The target is a cytoplasmic protein from Erwiniaceae.

Target sequence: MNYAGIESLRSDVAELVNMMDELWVRMNALGSHNYRDDTPAAELMARQAVTRINALFLNAYREMLALNACFKD

Starting nanobody, numbered sequentially along the chain: QVQLQESGGGLVQPGGSLRLSCAASGFTFSSFAMNWVRQAPEKGLEWVSAIFKGGDTTYYKDSVKGRFTVSRDNAKNTLYLQMNSLKPEDAAQYYCAKLGPADSSDYLYRGQGTQVTVSS

Folding the sequences together gives this model.
């Protein structure tokens, strides 16, 4: 199906999906750091918060994919 | 259909090396970041490494930095993981993975995996 007249939105949504893929990678890298004996407690708590944020991110990603699917006809 | 097929696993001694490969098809491989994830028995899925679409930007879990090198060949639709200085804690089923609208709760397309076993 052709969605003439919304092609710039279609392109913008596709680009956002790609950017979310890359953001997901960066969040995993940040959350995967090992702690050491001298790692500050605030840093450990921040890394745990990134893991929770990643779970919320996947919910937003699902909605973005649903929007992107509206352009695939 | 996104299809991913891992290979190159095997049995090595501590300190040994393996090179994993992942053949990709069913999507424009060169347009997406690709990931390696792993799962040991009775453990959750663990992210290991990623490489961005251009191949220049790489990320690693801290415990594998300096030992593992991720790379890709976009002309061959292939993702690689060079694993050096392997440790018993690296033993796992290794998967290449792509984020996307998969039917799993983690939204990851992945293949059947390839087993890496490290034994003394």
């Amino acid at each position: 199906m052709n969605y003439a007249g919304i092609e710039s939105l279609r392109s913008d949504v596709a680009e956002l999906v790609n950017m979310m893929d890359e953001l997901w990678v960066r969040m995993n890298a940040l959350g995967s750091h090992n702690y050491r004996d001298d790692t500050p407690a605030a840093e450990l708590m921040a890394r745990q918060a990134v893991t929770r944020i990643n779970a919320l991110f996947l919910n937003a990603y699902r909605e973005m994919l649903a929007l992107n699917a509206c352009f695939k006809d | 259909q996104v299809q991913l097929q891992e290979s190159g696993g095997g049995l090595v001694q501590p300190g040994g090396s393996l090179r994993l490969s992942c053949a990709a098809s069913g999507f424009t491989f060169s347009s997406f970041a690709m990931n390696w994830v792993r799962q040991a028995p009775e453990k959750g899925l663990e992210w290991v490494s990623a490489i961005f679409k251009g191949g220049d930007t790489t990320y690693y879990k801290d415990s594998v930095k300096g030992r593992f090198t991720v790379s890709r060949d976009n002309a061959k639709n292939t993702l690689y993981l060079q694993m050096n200085s392997l440790k018993p804690e690296d033993a796992a089923q290794y998967y290449c993975a792509k984020l996307g609208p998969a039917d799993s709760s983690d939204y990851l397309y992945r293949g059947q995996g390839t087993q890496v076993t490290v034994s003394s």

All structures and binding effects described here are computed, and would have to be confirmed by experiment.

Round 1 makes three replacements in the binder: Y59Q, G100L and D106E. Predicted affinity falls. In the starting design, Y59 in CDR2 lies against target V25, R26 and A29 and hydrogen-bonds to R26. In CDR3, the backbone of G100 hydrogen-bonds to target Y61, while D106 only grazes target L58. The variant cannot be placed reliably on the target, so its contacts are unknown. Glutamine may cover the nonpolar patch less well than a ring, but any of the three changes could be responsible. The starting sequence remains the working design.

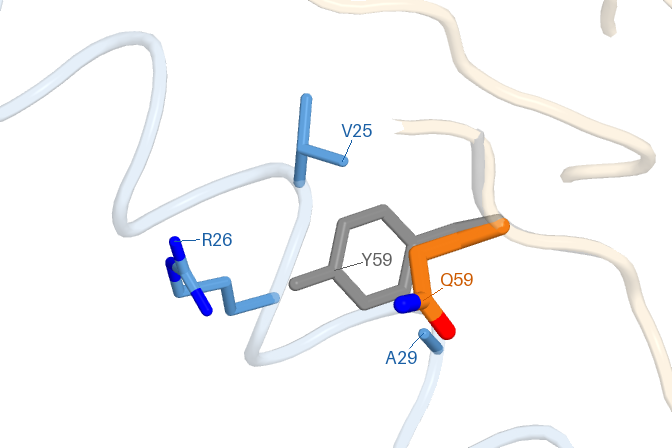
Binder Y59Q, overlaid on the earlier pose beside target V25, R26 and A29, with the old side chain gray, the new one orange and the target residues blue. Each close-up shows one of several predicted models, with close polar atoms joined by dashes; the text goes by what most predictions agree on, which may be fewer bonds.

Round 2 tries F32R, Y59F and G100L, and predicted affinity rises. F32 in CDR1 has no consistent contact, whereas R32 rests against target V17 and D21, forms a salt bridge with D21 and hydrogen-bonds to target Y61. F59 still covers target V25, R26 and A29, though without a hydroxyl it loses the hydrogen bond. L100 gives up the backbone bond to target Y61 and just brushes L65. Elsewhere, binder K53 gains contact with target N18, binder K61 leaves target S32, and binder Y107 loses its hydrogen bond to target R62. The new charge pair is a plausible source of the gain, although it is not tested alone. All three replacements enter the working design.

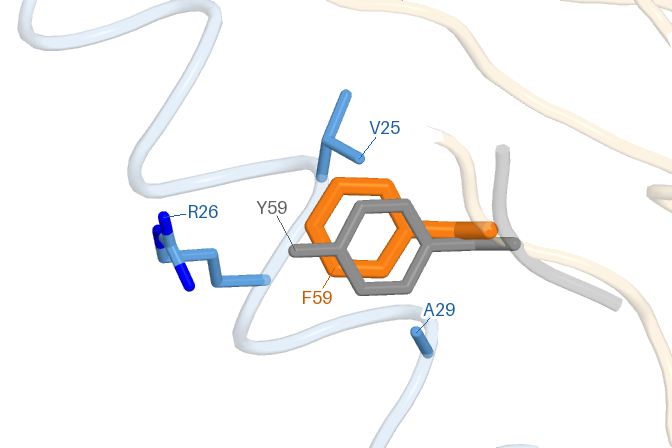
Binder Y59F beside target V25, R26 and A29.

Round 3 combines A33H, F59Y and Y107F. Predicted affinity falls steeply, and none is kept. A33 in CDR1 sits just within reach of target N18, D21, E22 and V25, so a histidine ring might crowd that helix. The other replacements add a hydroxyl at position 59 and remove one at 107, whose ring lies against target L58 and R62. With no dependable model of the complex, crowding is only a hypothesis.

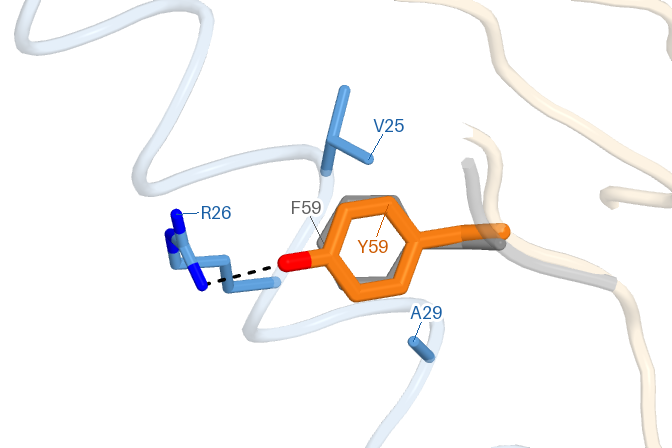
Binder F59Y with target V25, R26 and A29.

In round 4, R32A accompanies A33H and F59Y. Again predicted affinity falls sharply, leaving the working design as it is. The binding geometry is uncertain, but alanine at position 32 cannot make arginine's salt bridge to target D21. Since binder Y107 is untouched, a large loss evidently does not require Y107F.

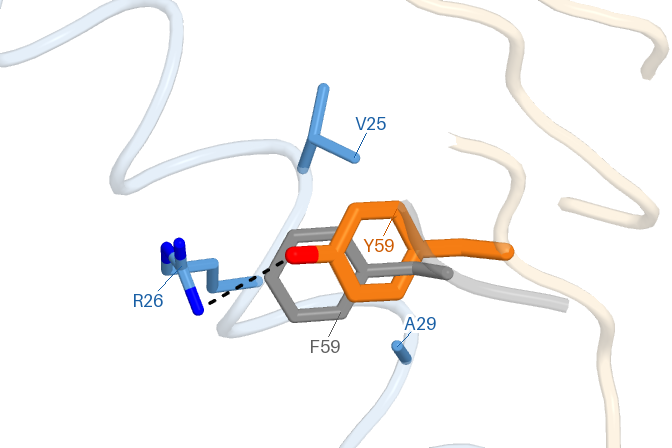
The F59Y replacement in the binder, next to target V25, R26 and A29.

Round 5 pairs A33H with Y107F, and the result is a large fall in predicted affinity. No trustworthy pose emerges, and the pair is discarded. Compare rounds 3, 4 and 5: A33H is the only replacement they all share. The simplest inference is that position 33 has little room beside the target helix, though histidine is never tried by itself. A residue that makes few contacts may still matter because it is small.

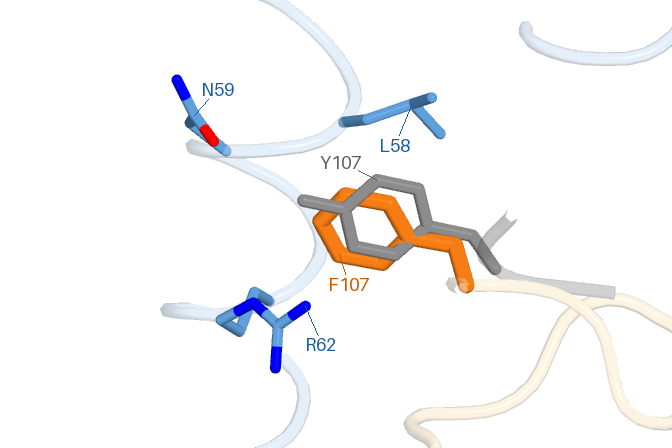
Binder Y107F near target L58, N59 and R62.

Round 6 introduces F52N and P101M. Predicted affinity falls far below that of the working design, which stands. F52 in CDR2 spreads over target E22, V25 and R26, and P101 in CDR3 rests on target L65. The new contacts cannot be assigned. Asparagine probably offers too little nonpolar surface to stand in for the ring, and methionine, though hydrophobic, lacks proline's restraint on the backbone.

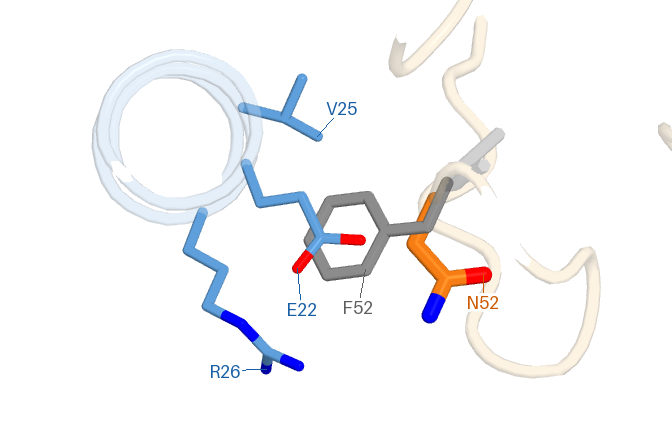
Binder F52N facing target E22, V25 and R26.

Round 7 changes the same positions with F52R and P101R. Here too predicted affinity falls heavily, and both are dropped. One might expect R52 to pair with target E22, but the positive target R26 is also close, and R101 puts a charge where proline meets a leucine. The complex is too uncertain to confirm either conflict.

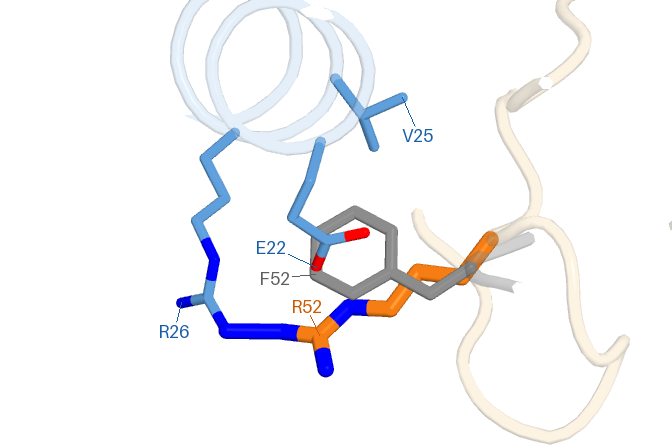
Binder F52R alongside target E22, V25 and R26.

Round 8 tests Y107D and L108F in CDR3. Predicted affinity is essentially unchanged. D107 keeps the contact with target L58 but loses the one with R62, and no salt bridge appears despite the opposite charges. F108 lies against target W24, as leucine does. Unless the two effects cancel, position 107 does not need a ring and position 108 accepts another large hydrophobic residue. Neither replacement is carried forward.

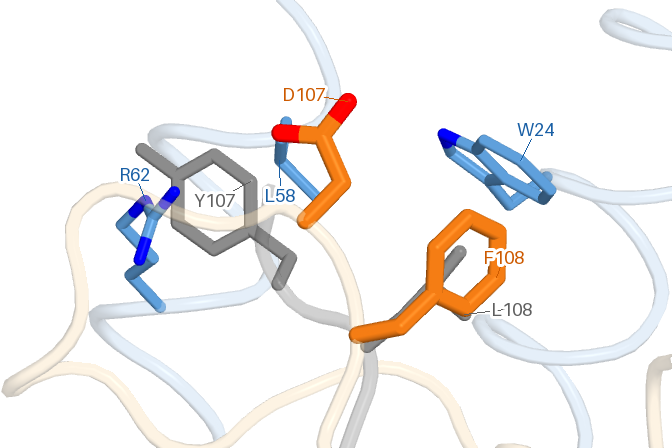
Binder Y107D and L108F with target W24, L58 and R62.

With R32Y, L99V and P101V in round 9, predicted affinity falls a long way. The variant has no reliable placement, so we reason from the working design, which is retained. Tyrosine removes the charge that pairs with target D21. L99 in CDR3 touches target W24 and Y61, and the shorter valine may reach these rings poorly. Valine at 101 could also alter the shape of the loop beside target L65. These contributions cannot be separated.

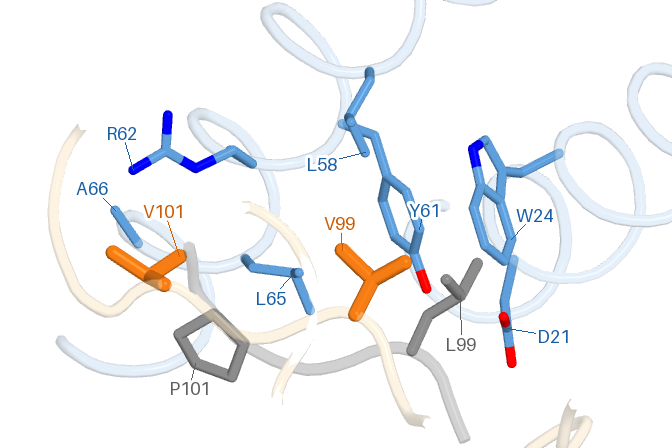
Binder L99V and P101V among target D21, W24, L58, Y61, R62, L65 and A66.

Round 10 makes F59Y and L99D. Predicted affinity falls, and the pair is set aside. Aspartate brings a negative charge to the site beside target W24 and Y61, where shedding its water would probably be costly. That seems a likelier cause than restoring the original tyrosine at 59, but there is no clear pose to check it against.

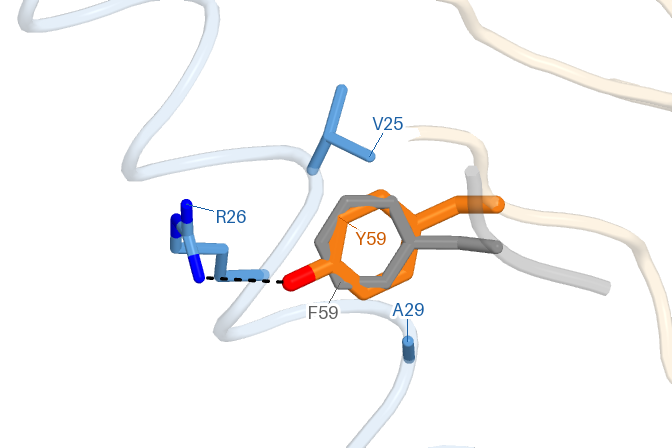
Target V25, R26 and A29 around binder F59Y.

Round 11 brings in R32M and F52K, with a steep fall in predicted affinity. Methionine is long like arginine but cannot form a salt bridge with target D21. Lysine puts a flexible, charged chain where a flat ring covers target V25. Either change could weaken the interface, though the new contacts are unresolved. The working design keeps R32 and F52.

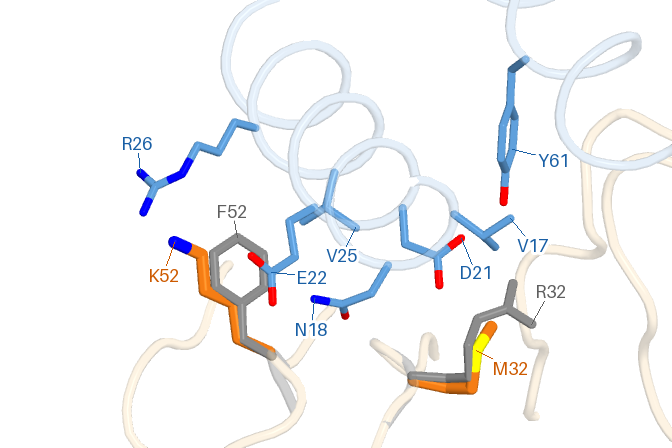
Binder F52K and R32M, overlaid on the earlier pose, with target V17, N18, D21, E22, V25, R26 and Y61.

Round 12 applies R32Y, F59Y and L100G. Predicted affinity falls, so these are not adopted. This variant, which also lacks a convincing pose, is simply the starting sequence with tyrosine at 32. Alanine, methionine and tyrosine at that position have each appeared only in variants that lose ground. The pattern supports a role for the salt bridge to target D21, although other replacements are present every time.

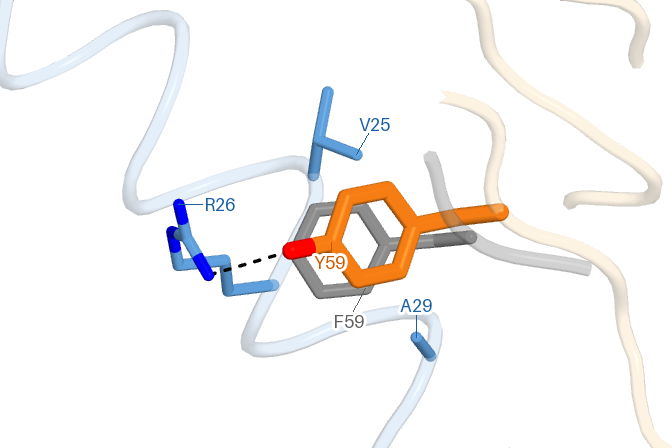
Binder position 59, showing F59Y near target V25, R26 and A29.

Round 13 combines T57R and L100A. Predicted affinity rises. Where L100 only skims target L65, A100 makes a backbone hydrogen bond to target R62, and the neighboring binder L99 gains contacts with target R62 and L65. The smaller side chain may let CDR3 settle closer to the helix. In CDR2, T57 hardly reaches target R26, and R57 places a like charge near it, so the contacts suggest no benefit from that replacement. Binder R32 also loses its hydrogen bond to target Y61. Both replacements join the working design, though they need not both be helping.

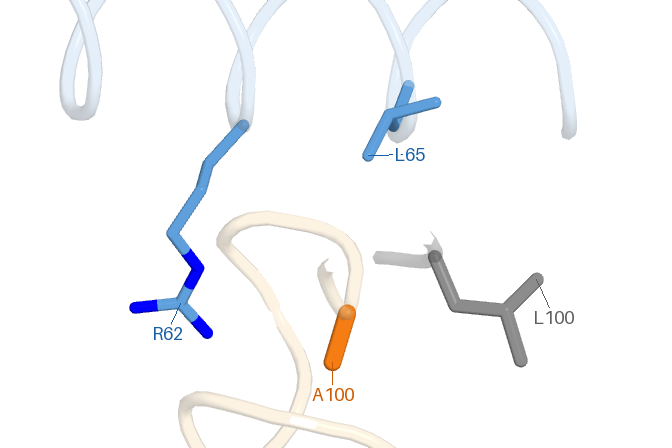
Binder L100A beside target R62 and L65.

Round 14 tries S31T, K53R and L108N, and predicted affinity falls sharply. T31 in CDR1, like serine, only brushes target N18 and D21. R53 in CDR2 keeps the contact with target N18 and adds a salt bridge to E22. N108, however, loses most of leucine's contact with target W24. A reasonable reading is that the extra charge pair cannot make up for uncovering the tryptophan, which fits the tolerance of phenylalanine at 108 in round 8. The working design is unchanged.

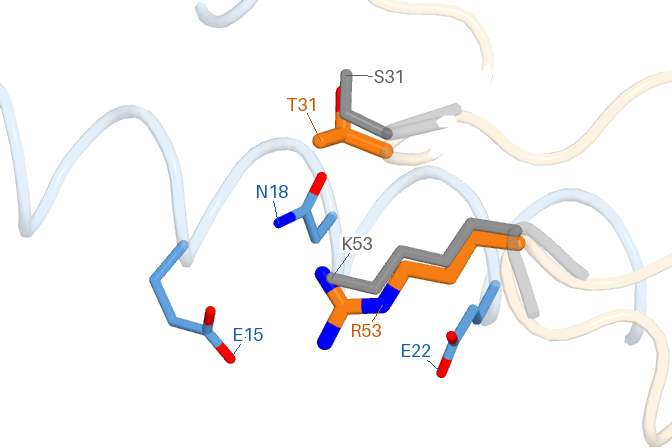
Binder K53R and S31T with target E15, N18 and E22.

Round 15 makes L99P and Y107M, giving a rise in predicted affinity. P99 holds on to target W24, L58 and Y61 but gives up leucine's contacts with R62 and L65. M107 lies against target L58 and R62, as tyrosine does, and binder K61 in the framework regains target S32. These contacts do not readily explain the gain. Proline may hold CDR3 in a suitable shape while keeping the site nonpolar, a combination that neither valine nor aspartate offers, but methionine could also contribute. Both pass into the working design.

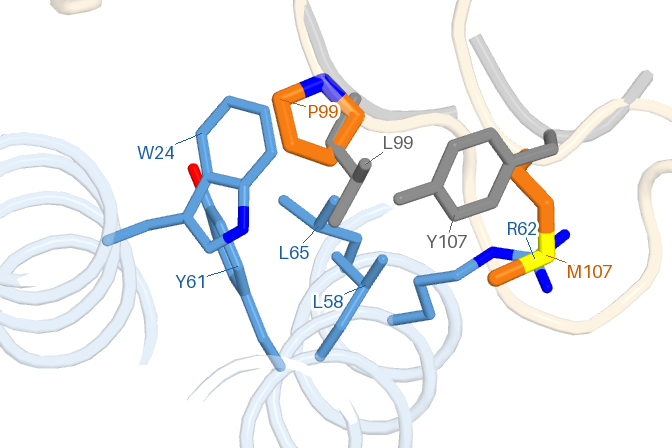
Binder L99P and Y107M among target W24, L58, Y61, R62 and L65.

Round 16 tests F52R and P101L. Predicted affinity falls by a wide margin, and neither is kept. R52 forms a salt bridge with target E22, but it loses the ring's packing against V25 and R26 and sits near the positive charge of R26. L101 still touches target L65 and A66, yet lacks the backbone hydrogen bond that P101 makes to target R62. The backbone bonds from binder A100 to target R62 and from binder A33 to target D21 also disappear, as does the contact of P99 with target L58, while M107 gains target Y61. Such scattered changes suggest that the fit shifts beyond the two replaced sites.

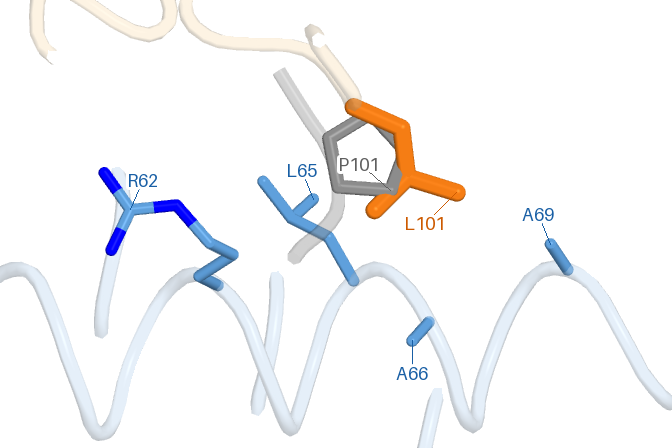
Binder P101L near target R62, L65, A66 and A69.

The best design overall is the one from round 15, with predicted affinity far above that of the start. It carries F32R, T57R, Y59F, L99P, G100A and Y107M.

Final sequence: QVQLQESGGGLVQPGGSLRLSCAASGFTFSSRAMNWVRQAPEKGLEWVSAIFKGGDRTFYKDSVKGRFTVSRDNAKNTLYLQMNSLKPEDAAQYYCAKPAPADSSDMLYRGQGTQVTVSS

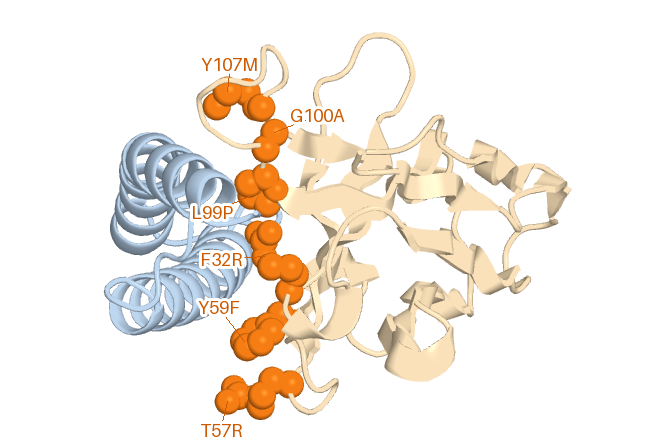
The whole final complex, with the target pale blue, the binder pale orange and the side chains that differ from the start as orange spheres.

What does this target want from a binder? Along the target helix from V17 to A29, the predictions favor nonpolar cover with a well-placed charge at one end. That means arginine at binder position 32 to pair with target D21, a small residue at 33, and aromatic rings at 52 and 59 over target V25 and R26. Position 108 appears to need a large hydrophobic side chain against target W24. Binder N35, W47, A50 and D62 also contact this helix or the loop after it, but are never varied.

Along the target helix from L58 to A66, the predictions favor proline, alanine and proline at binder positions 99 to 101. In the final model, this loop lies against target W24, L58, Y61, L65 and A66, and the backbones of binder A100, P101, A102, S104 and D106 hydrogen-bond to target R62. Position 107 seems more permissive, with methionine in the best design.

Because the replacements come in groups, advice on any single position is an inference. With that limit, the predictions argue against bulk at binder position 33, polar or charged residues at 52, 99 and 108, and the loss of R32 or P101. They also disfavor gaining a salt bridge to target E22 at the expense of hydrophobic contact with target W24 or V25.